The target is tropinone reductase-like protein, from a flowering plant; the binder is a nanobody, and each chain is numbered straight through from its first residue.

Target: MENRRKEERWSLKGNTALVTGGTKGIGRGIVEELAGFGVRVHTCARNEQDLNSLLDQWRKINLPVTGSVCDVSSRADREKLMEEVSSIFDGKLNILICQTNKL

Starting binder: DVQLQASGGGSVQAGGSLRLSCVASQNVSDFVLMGWYRQVPGSQRERVALIVEDKTDYAGSVEGRFTISRDNAKNSIYLQMNNLKPEDSAVYYCRAIGSGDYWGQGTQVTVSS

Modelled complex:
Amino acid sequence: MENRRKEERWSLKGNTALVTGGTKGIGRGIVEELAGFGVRVHTCARNEQDLNSLLDQWRKINLPVTGSVCDVSSRADREKLMEEVSSIFDGKLNILICQTNKL
Amino acid sequence: DVQLQASGGGSVQAGGSLRLSCVASQNVSDFVLMGWYRQVPGSQRERVALIVEDKTDYAGSVEGRFTISRDNAKNSIYLQMNNLKPEDSAVYYCRAIGSGDYWGQGTQVTVSS
């Protein structure tokens, strides 16, 4: 169908991404640019209210962004996050961007 | 911080070509996302081309005519613009996102019919 050709104009369209720390600053900018080019983006943040507010805003402008609360310094939270991401993306994660640089 | 210097704009007739350059003050391989954007006065800035990791993509209006590329040795990204149309006239900005979100100062492209 002609719509499939339009949906595939961007070589990144339909790819999947996890962007940690996506509710403010640089992480938010990356989420919005990737989603604007048609990438399915999952993001996370520690602050539930900030996350839910942004998810609502992105939904209203039809950006394909999902999110969950996660403290990436916590191993248990990271494991739960990766289980959620695997479920949402059917085991297919193409792009991983970590904006909280913890060693 | 990071400085981005855009150049290569100018005036051409429709059907012509231009190559834009954007030189970064740090290694361009350190950026997560780099791209070209354009703006006509009175309008919102629009996306033109993007590099994320080693993947490139384009707005539908420029696909097949524009090519974004990166030269790590010169700390530069480029936008090759072929078969230019009057509607391509705008100020073109490069952008890089990594440790911060940086914009070049823009370069004017004017295409006359």

Everything that follows, poses and binding effects alike, is computed; the effects are plausible, but they are predictions and nothing has been measured.

Step 1 is K55Y, a swap in the binder's CDR2. The starting design has no pose that can be trusted, so what Lys55 touches is unknown. Log for K55Y: binder predicted to be tighter than the incumbent. Tyr55 is carried forward. It now lies against the target's Asn15, Asn94 and Ile95, where loop meets strand. A likely reason is that an aromatic ring with a polar tip suits a patch that is part greasy, part amide.

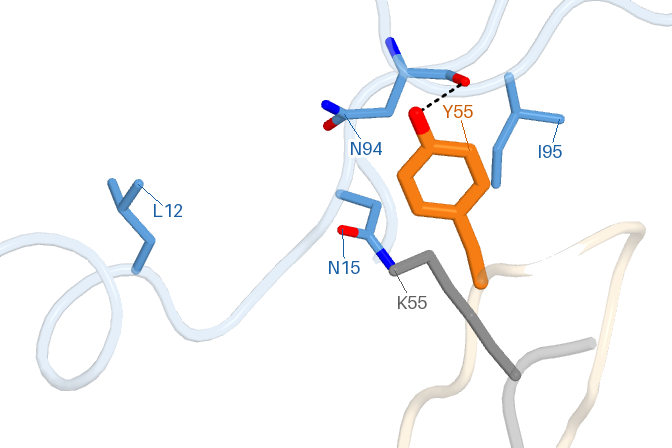
K55Y in close-up, with the old side chain in gray, the new one in orange and the target's Leu12, Asn15, Asn94 and Ile95 in blue. In every panel, a dashed line is a polar contact in that particular model; the text counts only contacts that most of the models share.

Step 2 joins three swaps, Y55I/G98Y/S99V. Tyr55 covers Asn15, Asn94 and Ile95; Gly98 and Ser99, both in CDR3, only graze the target's Ile26. Entry Y55I/G98Y/S99V, modelled effect: strongly unfavorable for binding. The incumbent stays. The variant gives no reliable pose, so there are no new contacts to read. Isoleucine cannot offer Tyr55's ring or hydroxyl, which may matter, but the three swaps cannot be told apart here.

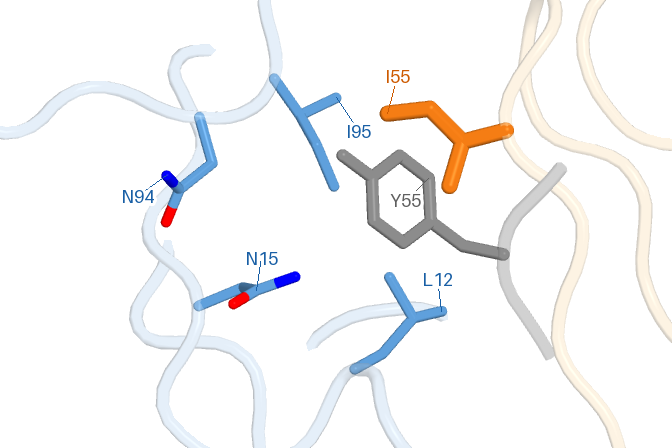
Y55I in close-up, with the target's Leu12, Asn15, Asn94 and Ile95.

Step 3 is V32I/E53Q/S99D. In CDR1, Val32 rests on the target's Ile30 and Ile97. In CDR2, Glu53 lightly meets Leu96, and Ser99 still brushes Ile26. For this binder, V32I/E53Q/S99D is predicted to help binding, and all three swaps join the incumbent. Ile32 keeps the same two partners, Asp99 touches no more than Ser99 did, and the side chain of Gln53 gains a hydrogen bond to the backbone of Leu96. The neutral amide probably sits more easily at that strand than a charged carboxylate, though the gain belongs to the trio.

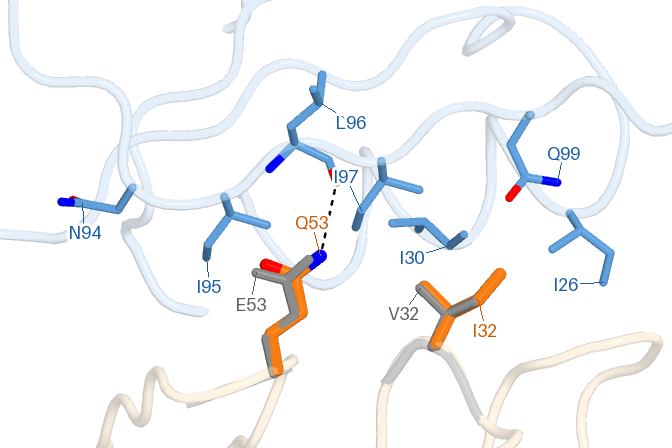
V32I and E53Q in close-up, with the target's Ile26, Ile30, Asn94, Ile95, Leu96, Ile97 and Gln99.

Step 4 returns to CDR2 with Y55S. Tyr55 packs against Asn15, Asn94 and Ile95, and its side chain hydrogen-bonds to the backbone of Asn94. The sequence containing Y55S is predicted to bind the target much more loosely, so Tyr55 stays. Ser55 keeps a faint touch on Ile95 and nothing else. It is polar, as tyrosine is, but probably too small to fill the space the ring occupied.

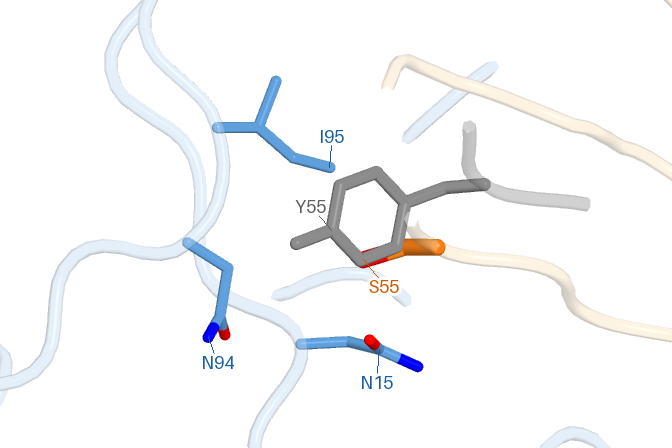
Y55S in close-up, with the target's Asn15, Asn94 and Ile95.

Step 5 is Y55W, at the same position and with the same contacts at stake: Asn15, Asn94, Ile95 and the hydrogen bond to Asn94's backbone. Against the target, the Y55W variant is predicted to perform far worse than the incumbent, which stays. Trp55 packs on Trp10, Leu12, Asn15 and Asn94, but the whole pose shifts. Binder Leu50 and Asp57 pick up Leu12, while Leu33 loses Leu34 and Val52 loses Ile95. The bulkier indole perhaps cannot settle where tyrosine does without pushing its neighbors off their partners.

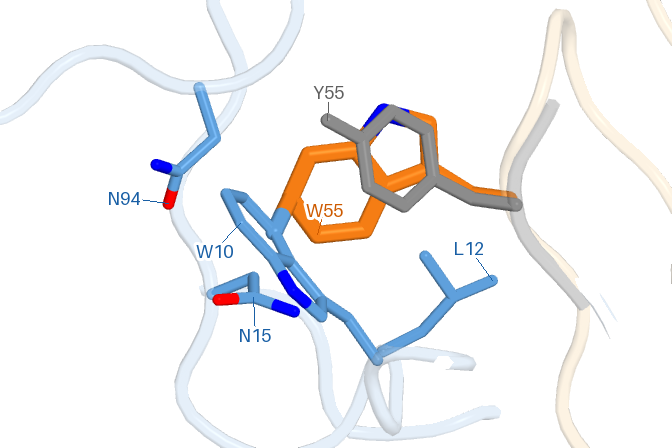
Y55W in close-up, the old binder laid onto the new pose, with the target's Trp10, Leu12, Asn15 and Asn94.

Step 6 is Y55L, which again puts Tyr55's packing and its hydrogen bond to Asn94 at stake. Log for Y55L: binder predicted to be much looser than the incumbent, which stays. Leu55 reaches Leu12 and Ile95 but no longer packs on either asparagine. Nearby, Asp57 gains hydrogen bonds from its side chain to Ser11 and to the backbone of Leu12, and Leu33 comes away from Leu34. Leucine is greasy enough for Ile95, but it has no polar group to offer Asn94, a likely part of the cost.

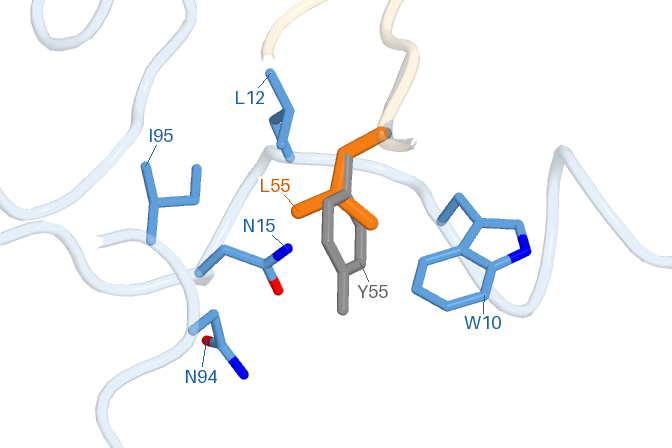
Y55L in close-up, the old binder laid onto the new pose, with the target's Trp10, Leu12, Asn15, Asn94 and Ile95.

Step 7 takes one residue in CDR1 on its own: I32V. Ile32 packs on Ile30, in a target helix, and on Ile97, in a strand. Entry I32V, modelled effect: unfavorable for binding. Ile32 stays. Val32 keeps both partners, yet Leu33 loses Leu34 and Val52 loses Ile95. The shorter side chain probably fills the greasy gap less well. With the other residues held fixed, this favors isoleucine here.

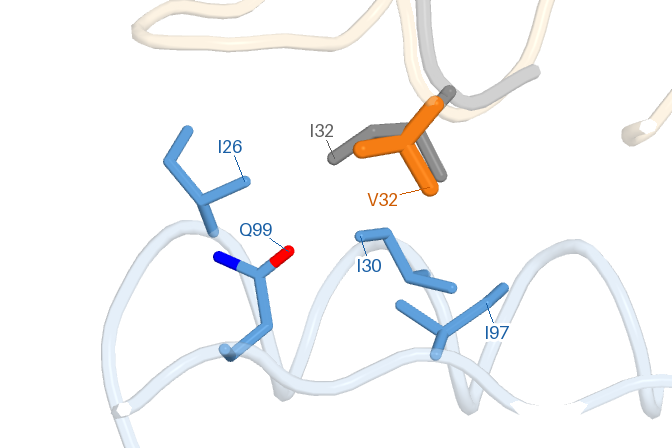
I32V in close-up, with the target's Ile26, Ile30, Ile97 and Gln99.

Step 8 is V52I in CDR2, where Val52 packs on the target's Ile95. For this binder, V52I is predicted to hinder binding badly, and the incumbent stays. Ile52 trades Ile95 for Leu12 and Leu34, Asp57 gains Leu12, and Leu33 loses Leu34. The contacts alone do not account for so large a drop, since greasy packing is exchanged rather than removed. The extra carbon may simply be too much for a tight spot.

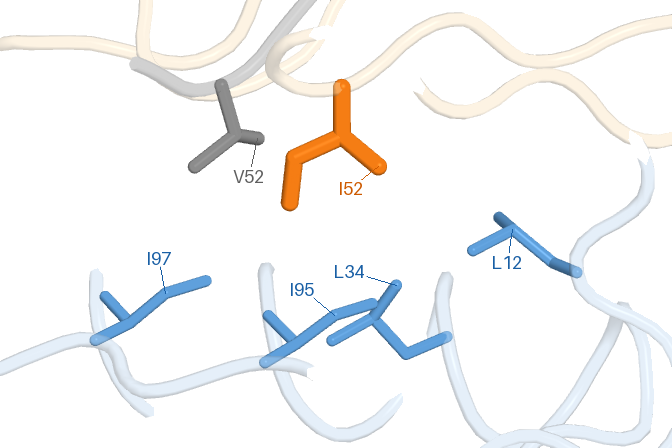
V52I in close-up, with the target's Leu12, Leu34, Ile95 and Ile97.

Step 9 is I32L/L33D/D99K. Ile32 packs on Ile30 and Ile97, its neighbor Leu33 packs on Leu34, and Asp99 skims Ile26. The sequence containing I32L/L33D/D99K is predicted to bind the target much more loosely, so none of the three is kept. No dependable pose comes back. Placing a charged aspartate where Leu33 met a leucine is a plausible culprit, but the three swaps are not separated.

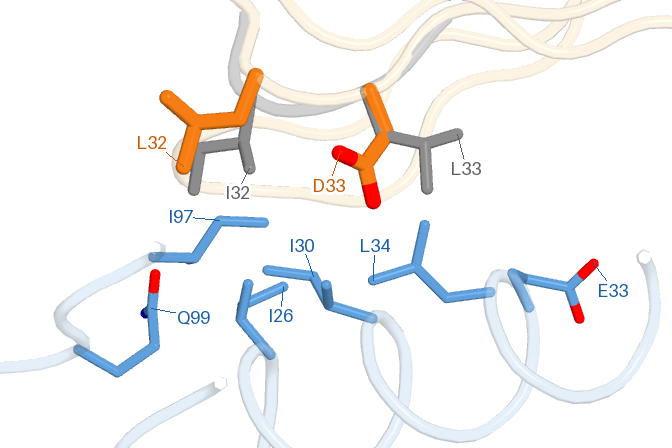
I32L and L33D in close-up, the variant laid onto the earlier design's pose, with the target's Ile26, Ile30, Glu33, Leu34, Ile97 and Gln99.

Step 10 is V52Y, with Val52's packing on Ile95 again in play. Against the target, the V52Y variant is predicted to perform far worse than the incumbent, which stays. Tyr52 itself touches more, packing on Leu12, Ile95 and Ile97, but the pose shifts around it. Gln53 loses its hydrogen bond to Leu96, and Tyr55 lets go of Asn94 and Ile95. The large ring likely wins its own contacts at its neighbors' expense.

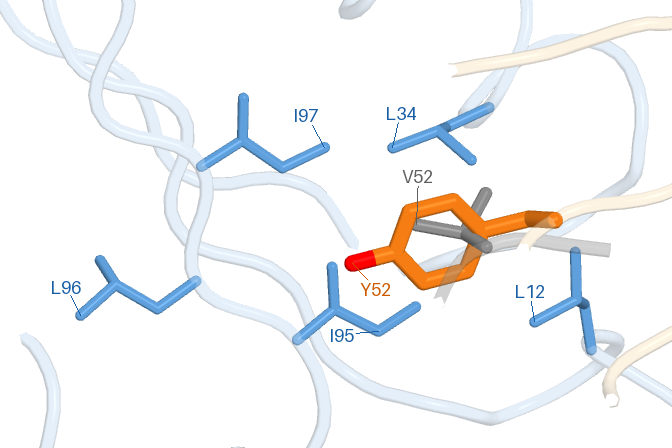
V52Y in close-up, with the target's Leu12, Leu34, Ile95, Leu96 and Ile97.

Step 11 is D57G, near the end of CDR2. Asp57 lightly touches Asn15, Phe37 and Val39 on the target. Log for D57G: binder predicted to be much tighter than the incumbent. Gly57 is carried forward. It barely meets Leu12 and Phe37, and the pose shifts: Leu33 moves from Leu34 to Ile30, Leu50 gains Leu12, Val52 moves from Ile95 to Leu34, and Gln53 gives up its hydrogen bond to Leu96. Removing a negative charge from beside greasy Phe37 and Val39 probably helps.

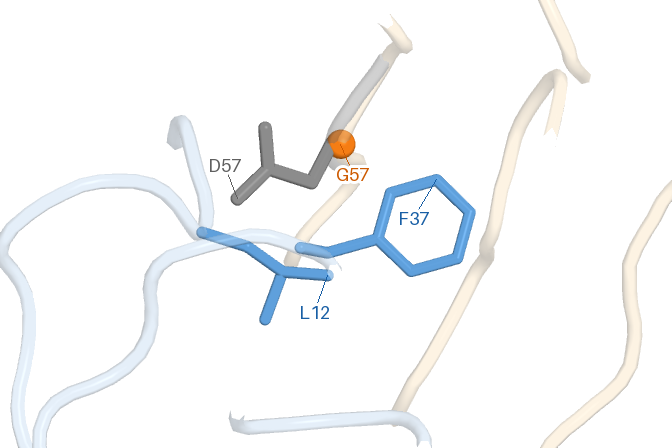
D57G in close-up, the old binder laid onto the new pose, with the target's Leu12 and Phe37.

Step 12 is L33Y/Q53Y/D99R, made in the new pose. Leu33 packs on Ile30, Gln53 lies loosely along Asn94 to Ile97, and Asp99 grazes Ile26. Entry L33Y/Q53Y/D99R, modelled effect: strongly unfavorable for binding. The incumbent stays. Tyr33 turns to Glu33, and Tyr53 packs on Ile97 and hydrogen-bonds to the backbone of Leu96. Tyr55 regains its bond to Asn94's backbone, Val52 loses Leu34, and Arg99 adds nothing. These contacts do not explain the result; losing leucine's greasy hold on Ile30 may contribute.

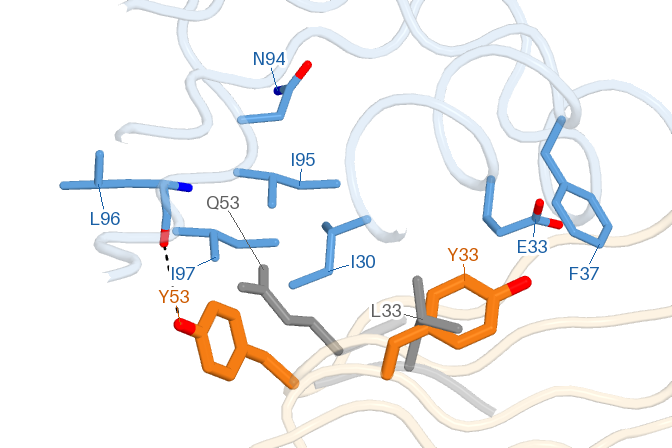
Q53Y and L33Y in close-up, with the target's Ile30, Glu33, Phe37, Asn94, Ile95, Leu96 and Ile97.

Step 13 is L33I/L50I/G57Y. Leu33 packs on Ile30, Leu50 on Leu12 and Phe37, and Gly57 hardly touches Leu12 and Phe37. For this binder, L33I/L50I/G57Y is predicted to be binding-neutral, so the incumbent stays. Ile33 holds Ile30, and Ile50 keeps Phe37 but not Leu12. Tyr57 packs on Gly14, Phe37, Val39 and Ile95 and hydrogen-bonds to Gly14's backbone. Meanwhile Tyr55 loses Trp10, and Thr56 loses a backbone pairing with Trp10. Gains and losses plausibly cancel.

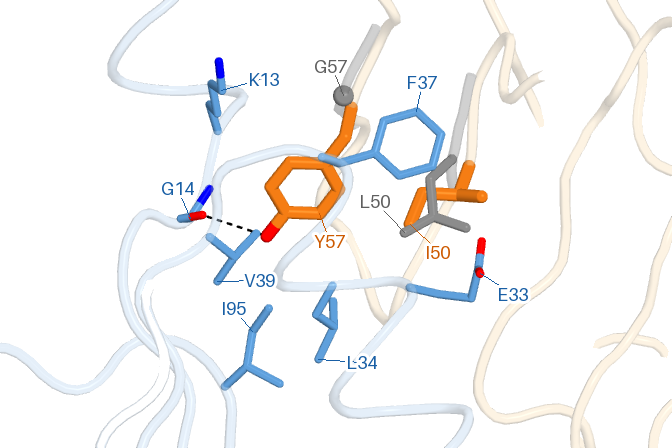
G57Y and L50I in close-up, with the target's Lys13, Gly14, Glu33, Leu34, Phe37, Val39 and Ile95.

Step 14 is L50F/G57M/R95G. Leu50 and Gly57 are placed as before; Arg95, in CDR3, packs on the target's Glu33 and forms a salt bridge with it. The sequence containing L50F/G57M/R95G is predicted to bind the target much more loosely, and the incumbent stays. The pose can no longer be trusted. Glycine cannot replace arginine's charge opposite Glu33, a likely loss, though the two bulkier CDR2 side chains may share the blame.

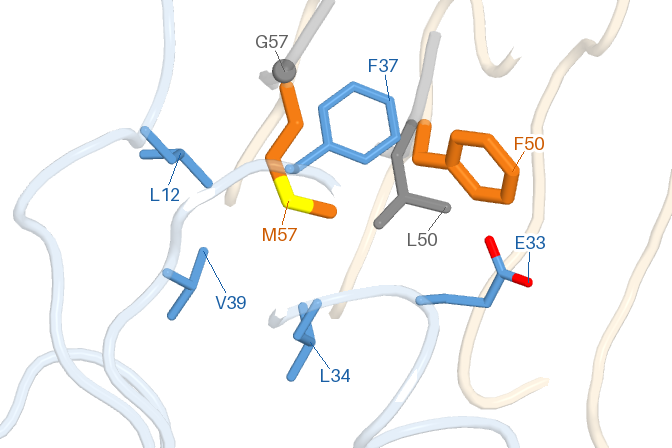
L50F and G57M in close-up, with the target's Leu12, Glu33, Leu34, Phe37 and Val39.

Step 15 is Y55R. In the current pose Tyr55 packs on Trp10, Leu12, Asn94 and Ile95. Against the target, the Y55R variant is predicted to perform on par with the incumbent, which stays. Arg55 keeps Trp10, Leu12 and Ile95, gives up Asn94, and gains side-chain hydrogen bonds to Asn15 and to the backbone of Arg9. Its long chain can probably lie on greasy residues while its polar end finds partners.

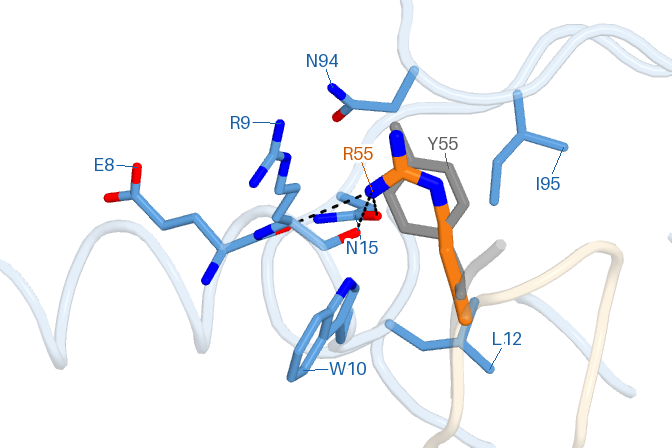
Y55R in close-up, with the target's Glu8, Arg9, Trp10, Leu12, Asn15, Asn94 and Ile95.

Step 16 is G100P in CDR3, where Gly100 just brushes Ile26. Log for G100P: binder predicted to be looser than the incumbent, which stays. Pro100 has no lasting contact with the target. Elsewhere, Val52 moves from Leu34 to Leu12, and Ile97 of the binder gains Gly29. Proline is stiffer than glycine, so the loop may settle less well.

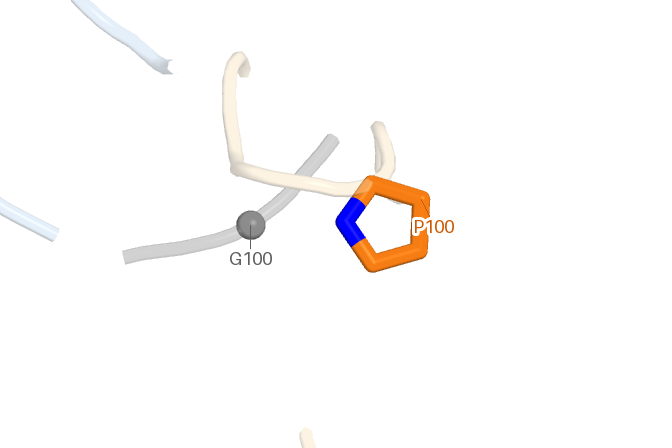
G100P in close-up, the old binder laid onto the new pose, with no target residue near enough to be drawn.

The best design overall is therefore the one from step 11, carrying K55Y, V32I, E53Q, S99D and D57G, and it is predicted to bind far better than the start.

Final binder: DVQLQASGGGSVQAGGSLRLSCVASQNVSDFILMGWYRQVPGSQRERVALIVQDYTGYAGSVEGRFTISRDNAKNSIYLQMNNLKPEDSAVYYCRAIGDGDYWGQGTQVTVSS

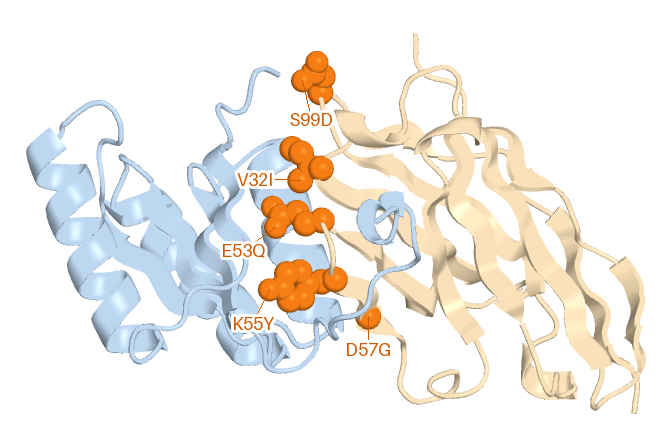
The whole final complex, target in pale blue and binder in pale orange, with the side chains that differ from the start shown as orange spheres.

What this target wants, as far as the predictions go, is a greasy center with charge pairing beside it. Ile32, Leu33 and Ile97 of the binder cover Ile26, Ile30 and Ile97 of the target; Leu50 and Val52 cover Leu12, Leu34 and Phe37. Position 32 favors isoleucine over valine. Position 52 favors valine over isoleucine or tyrosine, though both were tried before the pose shifted. Isoleucine at 33 and 50 looks tolerable within its trio, while aspartate or tyrosine at 33 and phenylalanine at 50 appear only in trios that fare badly.

Position 55 wants reach plus a polar end: tyrosine, or arginine in the final pose. Serine, leucine and tryptophan all fall well short there. Position 57 favors glycine over aspartate; tyrosine may pass, judging from one mixed variant.

Around the target's Glu33, the predictions favor keeping Arg95 and Arg47, which form salt bridges with it, and Tyr37, which hydrogen-bonds to it. Thr56 pairs through its backbone with Trp10 and Leu12. Gly100 is better not made proline. Position 99 stays unresolved, since its swaps always come in company. One loose end is Asp54, which sits near the target's Glu8, like charge facing like; a neutral or positive residue there is a reasonable, untested idea.